Student: The target is a DUF4258 domain-containing protein from Methanomicrobia.

Target sequence: MVMIEYYKHAEDQIKERMIRKEEVEMTIKNPIEVVNGRDDRKIAHKVFDDKVLRVIYEKEDDKIIVVSAYRTNPRRYSRR

Starting antibody Fv: VH: EVQLVESGGGLVQPGGSLRLSCAASGFTFSNKNYSWVRQAPGKGLEWVSLIRRSGSTNYADSVKGRFIISRDNSKNTLYLQMNSLRAEDTAVYYCARMGFSHSMSVWGQGTTVTVSS VL: DIQLTQSPSFLSASVGDRVTITCRASQGEDTYDAWYQQKPGKAPKLLIYGTNIPKSGVPSRFSGSGSGTEFKLTISSLQPEDFATYYCQQYSMSRTFTFGQGTRLEIK

This is the structural model for those sequences.
């Protein structure tokens, strides 16, 4: 089982942005896409209703620490 | 047991060259990032260089153009080629495995480089 | 580039004291702070990463805090084995790493 933890900043962002931890964890576990971010970070995407949840995290072995999360416009990630 | 072991230090004249090695064991070498960090006698820690699992690298300004970090995943070994050595390069050199948040989670014991005129 | 200045550079304290070491960055980059302990003749050991997350096996008396340009390492009840030199470290958006100049902690 992958352990998912949160940096304090990420917890504050999730609360401020009205993002549920369940949505963050669903995005990490079953993303529509995972891309590489800056500085060896991973970025997972998942669609919820009319928005894309974008989760930035660091991964080492069985541990994941969430760096940030925010919603964005699905047009950027639409596939034809 | 997770372990990093440096070797290749020694006494060298200014303008000379040395190659340091860092042998890794107890973990998967190829999927980690690594740094070299040095410490001059009686002084603090100074970061030298980073190599990522992708092979991309970064260097401190003080060594850029003179030092070359590299890795050989088939030998589980990290290298630092040091050229055009100067007296101020005299230090204990540590290799470190990078961890979360750009921290240095595992360190070797260090190898001593002395550049003496 | 970022410069990290630790204060104090030297600290003498008694067993049982609460000790705080401050790391101040010359500019804030929304980066994390890490703390290392180094005893004479030994390699550094990571204590705290991600500003406030203790590495596995680090005693609970060690804690980290801070944001922006000011970060702190606190030892809540100093023990004899805690005398050492402590370093803070950050990673810059220029993809370079910086250590503070160190804080030498001595037990009275």
């Amino acid at each position: 089982m992958v352990m998912i933890e949160y940096y304090k900043h990420a917890e504050d962002q999730i609360k401020e942005r009205m993002i549920r931890k369940e949505e963050v964890e669903m995005t990490i576990k079953n993303p529509i896409e995972v891309v590489n971010g800056r500085d060896d970070r991973k970025i997972a995407h998942k669609v919820f209703d009319d928005k894309v949840l974008r989760v930035i995290y660091e991964k080492e072995d069985d541990k994941i620490i969430v760096v940030s999360a925010y919603r964005t416009n699905p047009r950027r990630y639409s596939r034809r | 047991e997770v372990q990093l072991v440096e070797s290749g230090g020694g006494l060298v004249q200014p303008g000379g060259s040395l190659r340091l090695s860092c042998a890794a064991s107890g973990f998967t070498f190829s999927n980690k990032n690594y740094s070299w960090v040095r410490q001059a006698p009686g002084k603090g820690l100074e970061w030298v260089s980073l190599i990522r699992r992708s092979g991309s690298t970064n260097y401190a300004d003080s060594v850029k153009g003179r030092f070359i970090i590299s890795r050989d995943n088939s030998k589980n070994t990290l290298y630092l080629q040091m050229n055009s050595l100067r007296a101020e390069d005299t230090a204990v050199y540590y290799c470190a495995r990078m961890g979360f948040s750009h921290s240095m989670s595992v360190w070797g014991q260090g190898t001593t480089v002395t550049v003496s005129s | 580039d970022i410069q990290l200045t630790q204060s104090p550079s030297f600290l003498s304290a008694s067993v049982g004291d609460r000790v705080t070491i401050t790391c101040r960055a010359s500019q804030g980059e929304d980066t994390y702070d890490a703390w290392y302990q180094q005893k004479p003749g030994k390699a550094p050991k990571l204590l705290i990463y991600g500003t406030n997350i203790p590495k596995s096996g680090v005693p609970s008396r060690f804690s980290g805090s801070g944001s922006g340009t000011e970060f702190k390492l606190t030892i809540s009840s100093l023990q004899p084995e805690d005398f050492a030199t402590y370093y803070c470290q950050q990673y810059s958006m220029s993809r370079t790493f910086t250590f503070g100049q160190g804080t030498r902690l001595e037990i009275k």

Tutor: All structures and outcomes here are computed predictions, untested by experiment.

Student: Numbering each chain sequentially, the first variant is VL Y32K, in CDR-L1. The tyrosine rests against target Y7.

Tutor: It is predicted to be severely damaging, so the starting design remains the current lead. No reliable binding arrangement emerges. A charged lysine is probably a poor partner for the Y7 ring.

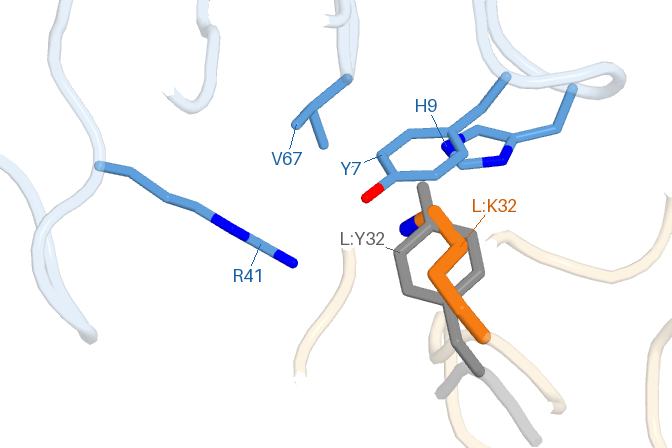
VL Y32K near target Y7, H9, R41 and V67, with the old side chain gray, the new orange and target residues blue. The close-ups each come from a single predicted structure, whose polar contacts are dashed; the text counts only contacts that most of the models share.

Student: What about VH R97K with VL Y49N/R95V? VH R97 forms a salt bridge with target E60, VL Y49 grazes I65, and VL R95 pairs with D39 near the like-charged R38.

Tutor: Together they are expected to reduce affinity sharply, and the model finds no convincing complex. Disturbed salt bridges could contribute, but no single edit can be blamed.

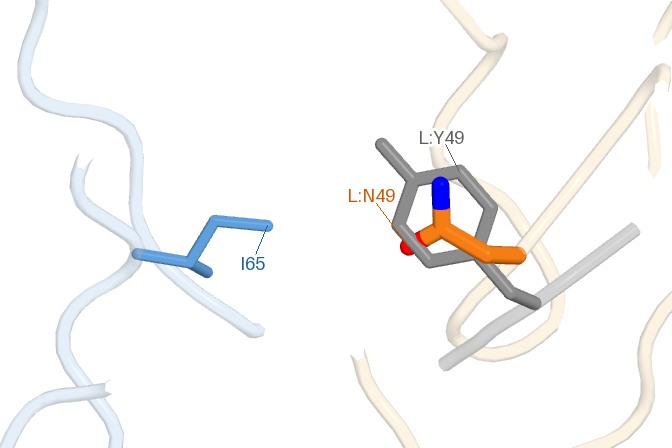
VL Y49N beside target I65.

Student: VL Y91N, in CDR-L3, replaces a tyrosine that lies against target D39 and hydrogen-bonds to it.

Tutor: That is predicted to be tolerated, with no gain, so the lead stays. The asparagine makes no lasting contact, but VH R53 pairs with target D40, and VL Y49 and I53 settle against I65, perhaps compensating.

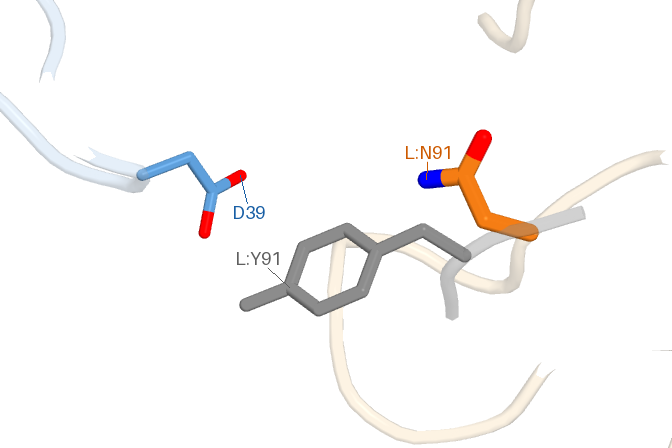
VL Y91N beside target D39.

Student: And VH F100V? This CDR-H3 phenylalanine nestles among target E58, K59, E60, K63 and I65.

Tutor: Expect a large drop in affinity, with no dependable placement of the antibody. Valine is probably too short to cover I65 and the hydrocarbon stretches of those charged side chains.

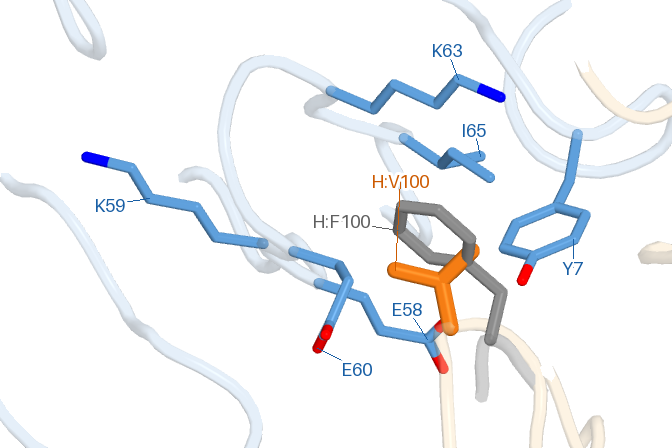
VH F100V among target Y7, E58, K59, E60, K63 and I65.

Student: VL Y32F removes only the hydroxyl from the ring touching target Y7.

Tutor: This is predicted to be highly advantageous and becomes the current lead. Phenylalanine keeps the Y7 contact. The site may prefer a nonpolar group, though the contacts alone don't explain so large a gain.

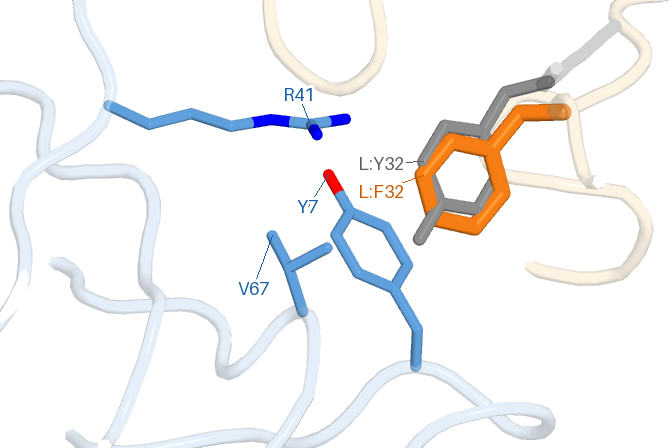
VL Y32F near target Y7, R41 and V67.

Student: On that lead, VL R95Y replaces the CDR-L3 arginine that pairs with target D39 and sits near R38.

Tutor: It is expected to reduce affinity and is dropped. Tyrosine only brushes those residues, while VH R53 nears the like-charged K42. Losing the salt bridge seems to outweigh any relief from R38's repulsion.

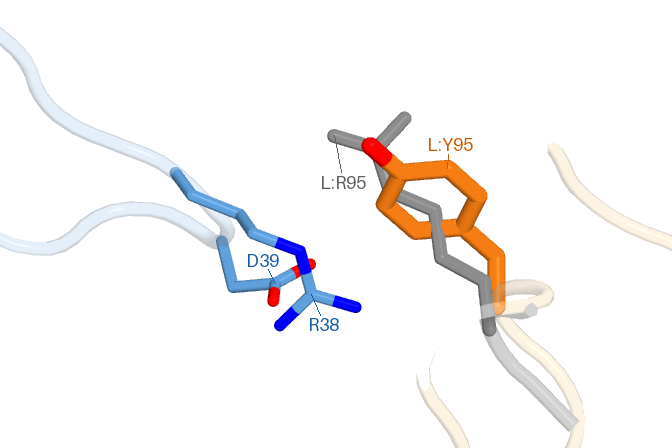
VL R95Y beside target R38 and D39.

Student: Next is VL N52T/I53R/Y91K. In CDR-L2, N52 skims target K8 and I53 leans on Y7, while Y91 hydrogen-bonds to D39.

Tutor: The combination is expected to enhance affinity and becomes the current lead. VL T52 still only skims K8. VL R53 lies along target E5, Y7 and I65, forming a salt bridge with E5 and a hydrogen bond to the Y6 backbone, despite nearby K63. VL K91 pairs with D39. Meanwhile, VL M93 loses its backbone hydrogen bond to R38, and VL R95 is no longer close to R38. The new charge pairs plausibly help, but the credit belongs to the set.

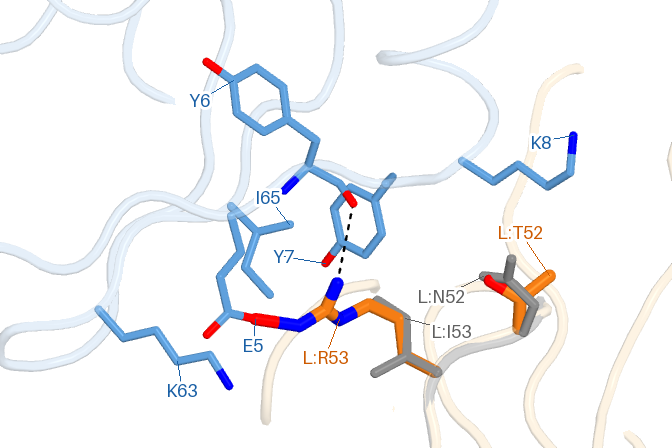
VL N52T/I53R near target E5, Y6, Y7, K8, K63 and I65.

Student: Does the contact with target Y7 need a ring? What happens with VL F32M?

Tutor: Methionine is predicted to be tolerated, and the lead keeps phenylalanine. The Y7 contact persists, and VL K91 nestles against D39. Alongside the lysine and tyrosine results, this suggests that nonpolar character matters more than aromaticity.

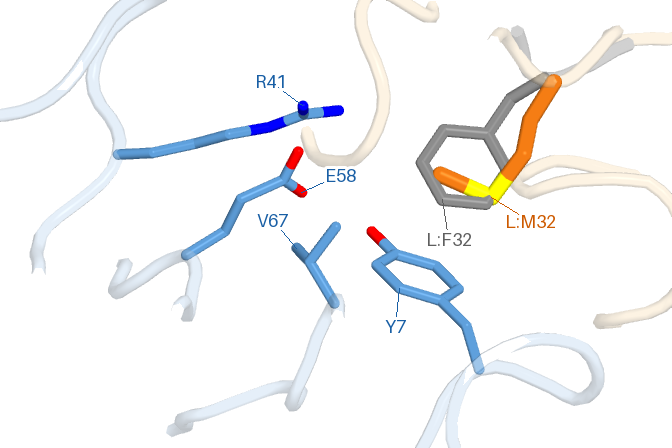
VL F32M near target Y7, R41, E58 and V67.

Student: VH F100Y adds a hydroxyl to the ring sitting among target E58, K59, E60, K63 and I65.

Tutor: The prediction is severe damage, leaving no trustworthy model of the complex. The hydroxyl may crowd the site or be buried without a partner. Since valine also fares badly, a close fit seems necessary.

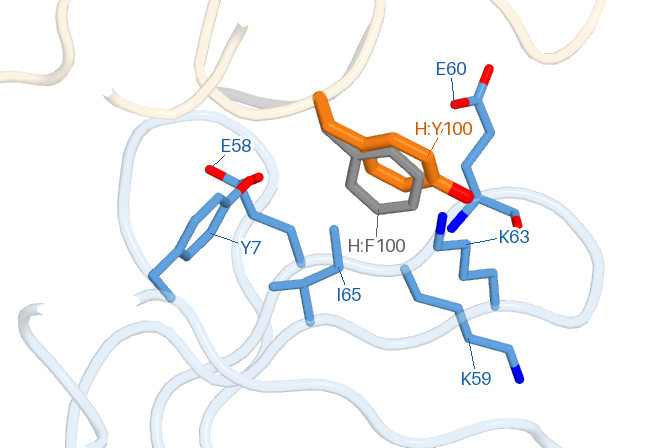
VH F100Y laid onto the earlier design's pose, among target Y7, E58, K59, E60, K63 and I65.

Student: Then VH S101L. The serine touches target Y7 and makes backbone hydrogen bonds with Y7 and E58.

Tutor: It is expected to reduce affinity greatly. The antibody docks differently, with leucine against target E5 and I65 and a backbone hydrogen bond to E60. The original arrangement probably lacks room for it.

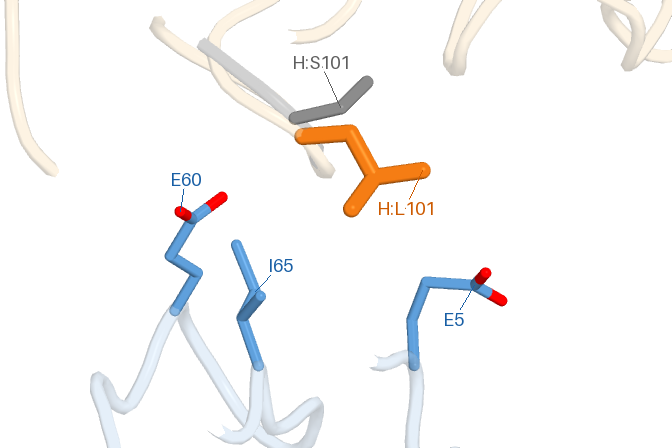
VH S101L near target E5, E60 and I65, with the old binder laid onto the new pose.

Student: In CDR-H2, VH R53I replaces an arginine that only grazes target D40.

Tutor: Predicted affinity is essentially unchanged, and so is the lead. Isoleucine finds no stable contact, but neighboring VH R52 forms a salt bridge with D40, apparently standing in.

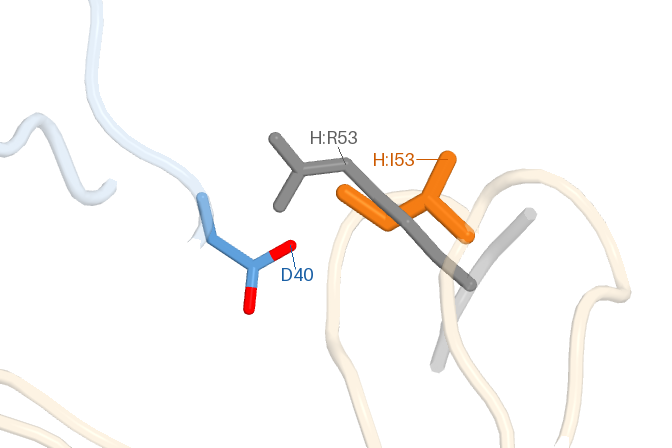
VH R53I beside target D40.

Student: How about VH H102W, where the CDR-H3 histidine rests on target D39?

Tutor: Tryptophan is predicted to be advantageous, giving a new current lead. It covers both D39 and D40 and hydrogen-bonds to the D39 backbone. The broader ring and its NH donor likely suit this loop, even though VH R53 now lies near target K42.

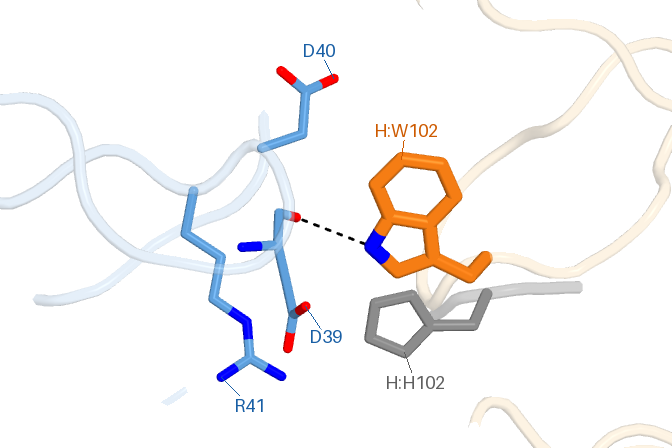
VH H102W beside target D39, D40 and R41.

Student: VL R95Y comes up again, but this time the arginine has no persistent target contact.

Tutor: Here it is predicted to be tolerated, without displacing the lead. Tyrosine hydrogen-bonds to the side chain and backbone of target D39. With VL K91 now pairing with D39, the arginine has no salt bridge to lose, which may explain the different outcome.

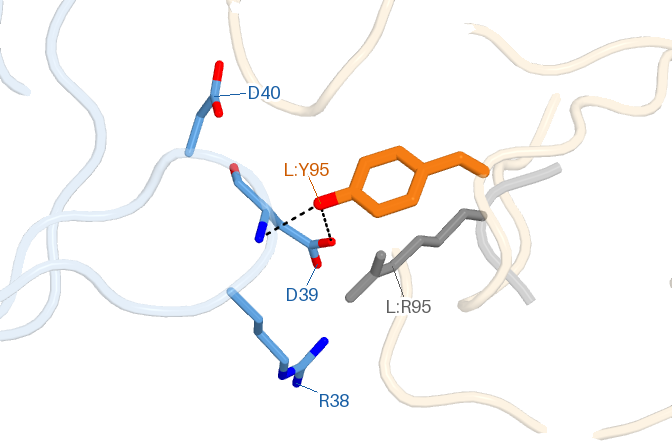
VL R95Y beside target R38, D39 and D40.

Student: Consider VH K32Y/W102R with VL T52Q. VH K32 touches target E60 and pairs with D61, VH W102 covers D39 and D40, and VL T52 brushes K8.

Tutor: A steep loss of affinity is expected. VH Y32 still touches E60 but trades the D61 salt bridge for a hydrogen bond. VH R102 pairs with D39, yet loses the backbone bond and D40 contact and approaches positive R41. VL Q52 settles against K8, VH R97 pairs with E60, and VH R53 leaves K42. Either VH edit could be costly; new salt bridges evidently don't guarantee improvement.

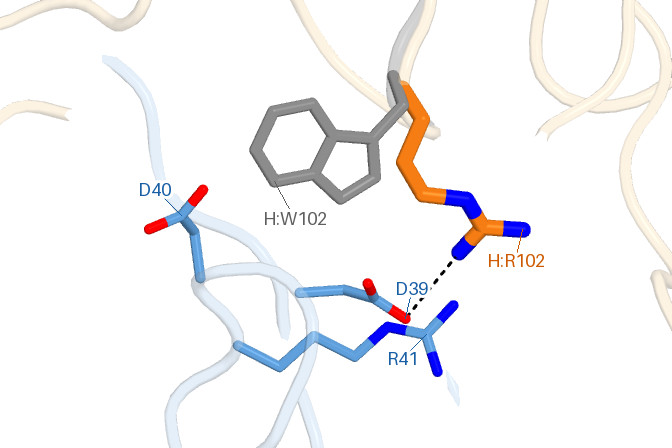
VH W102R beside target D39, D40 and R41.

Student: And VH M98Y/F100M/S101G? M98 grazes target E60, F100 fills the site by I65, and S101 touches Y7, with backbone bonds to Y7 and E58.

Tutor: These are predicted to be very damaging together. VH Y98 still grazes E60, M100 keeps the same neighbors, and G101 retains the backbone bonds but loses the packing against Y7. VL F32 shifts from target Y7 and H9 to R41, and VH K32 loses its D61 salt bridge. A more flexible CDR-H3 might unsettle the interface, but the edits can't be separated.

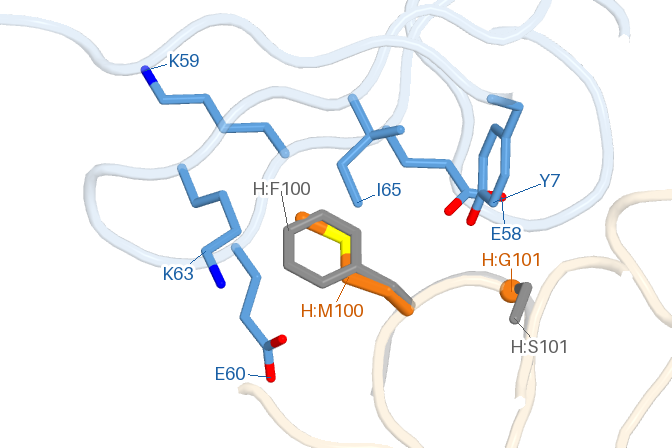
VH F100M/S101G among target Y7, E58, K59, E60, K63 and I65.

Student: Which design is best overall?

Tutor: The one carrying VH H102W and VL Y32F/N52T/I53R/Y91K. It is expected to bind far more strongly than the start, and its interface is modelled with confidence.

Final design: VH: EVQLVESGGGLVQPGGSLRLSCAASGFTFSNKNYSWVRQAPGKGLEWVSLIRRSGSTNYADSVKGRFIISRDNSKNTLYLQMNSLRAEDTAVYYCARMGFSWSMSVWGQGTTVTVSS VL: DIQLTQSPSFLSASVGDRVTITCRASQGEDTFDAWYQQKPGKAPKLLIYGTTRPKSGVPSRFSGSGSGTEFKLTISSLQPEDFATYYCQQKSMSRTFTFGQGTRLEIK

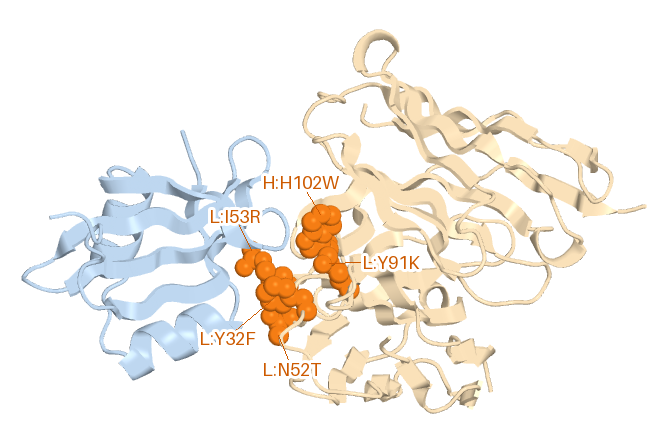
The whole final complex, with the target pale blue, the binder pale orange and side chains differing from the start as orange spheres.

Student: So what does this target want from a binder?

Tutor: The predictions favor phenylalanine at VH 100, against target I65 and its charged neighbors, and a small serine at VH 101, making backbone bonds with Y7 and E58. They favor a nonpolar phenylalanine or methionine at VL 32 against Y7, and tryptophan at VH 102 over D39 and D40.

Around these, the best design sets positive residues against target acids: VH K32 with D61, VL R53 with E5 and VL K91 with D39, although none is tested alone. VH 53 appears forgiving, as does VL 95 in the later lead.

The predictions argue against valine or tyrosine at VH 100, bulk at VH 101, lysine at VL 32, and removing VL R95 while it supplies the salt bridge to D39.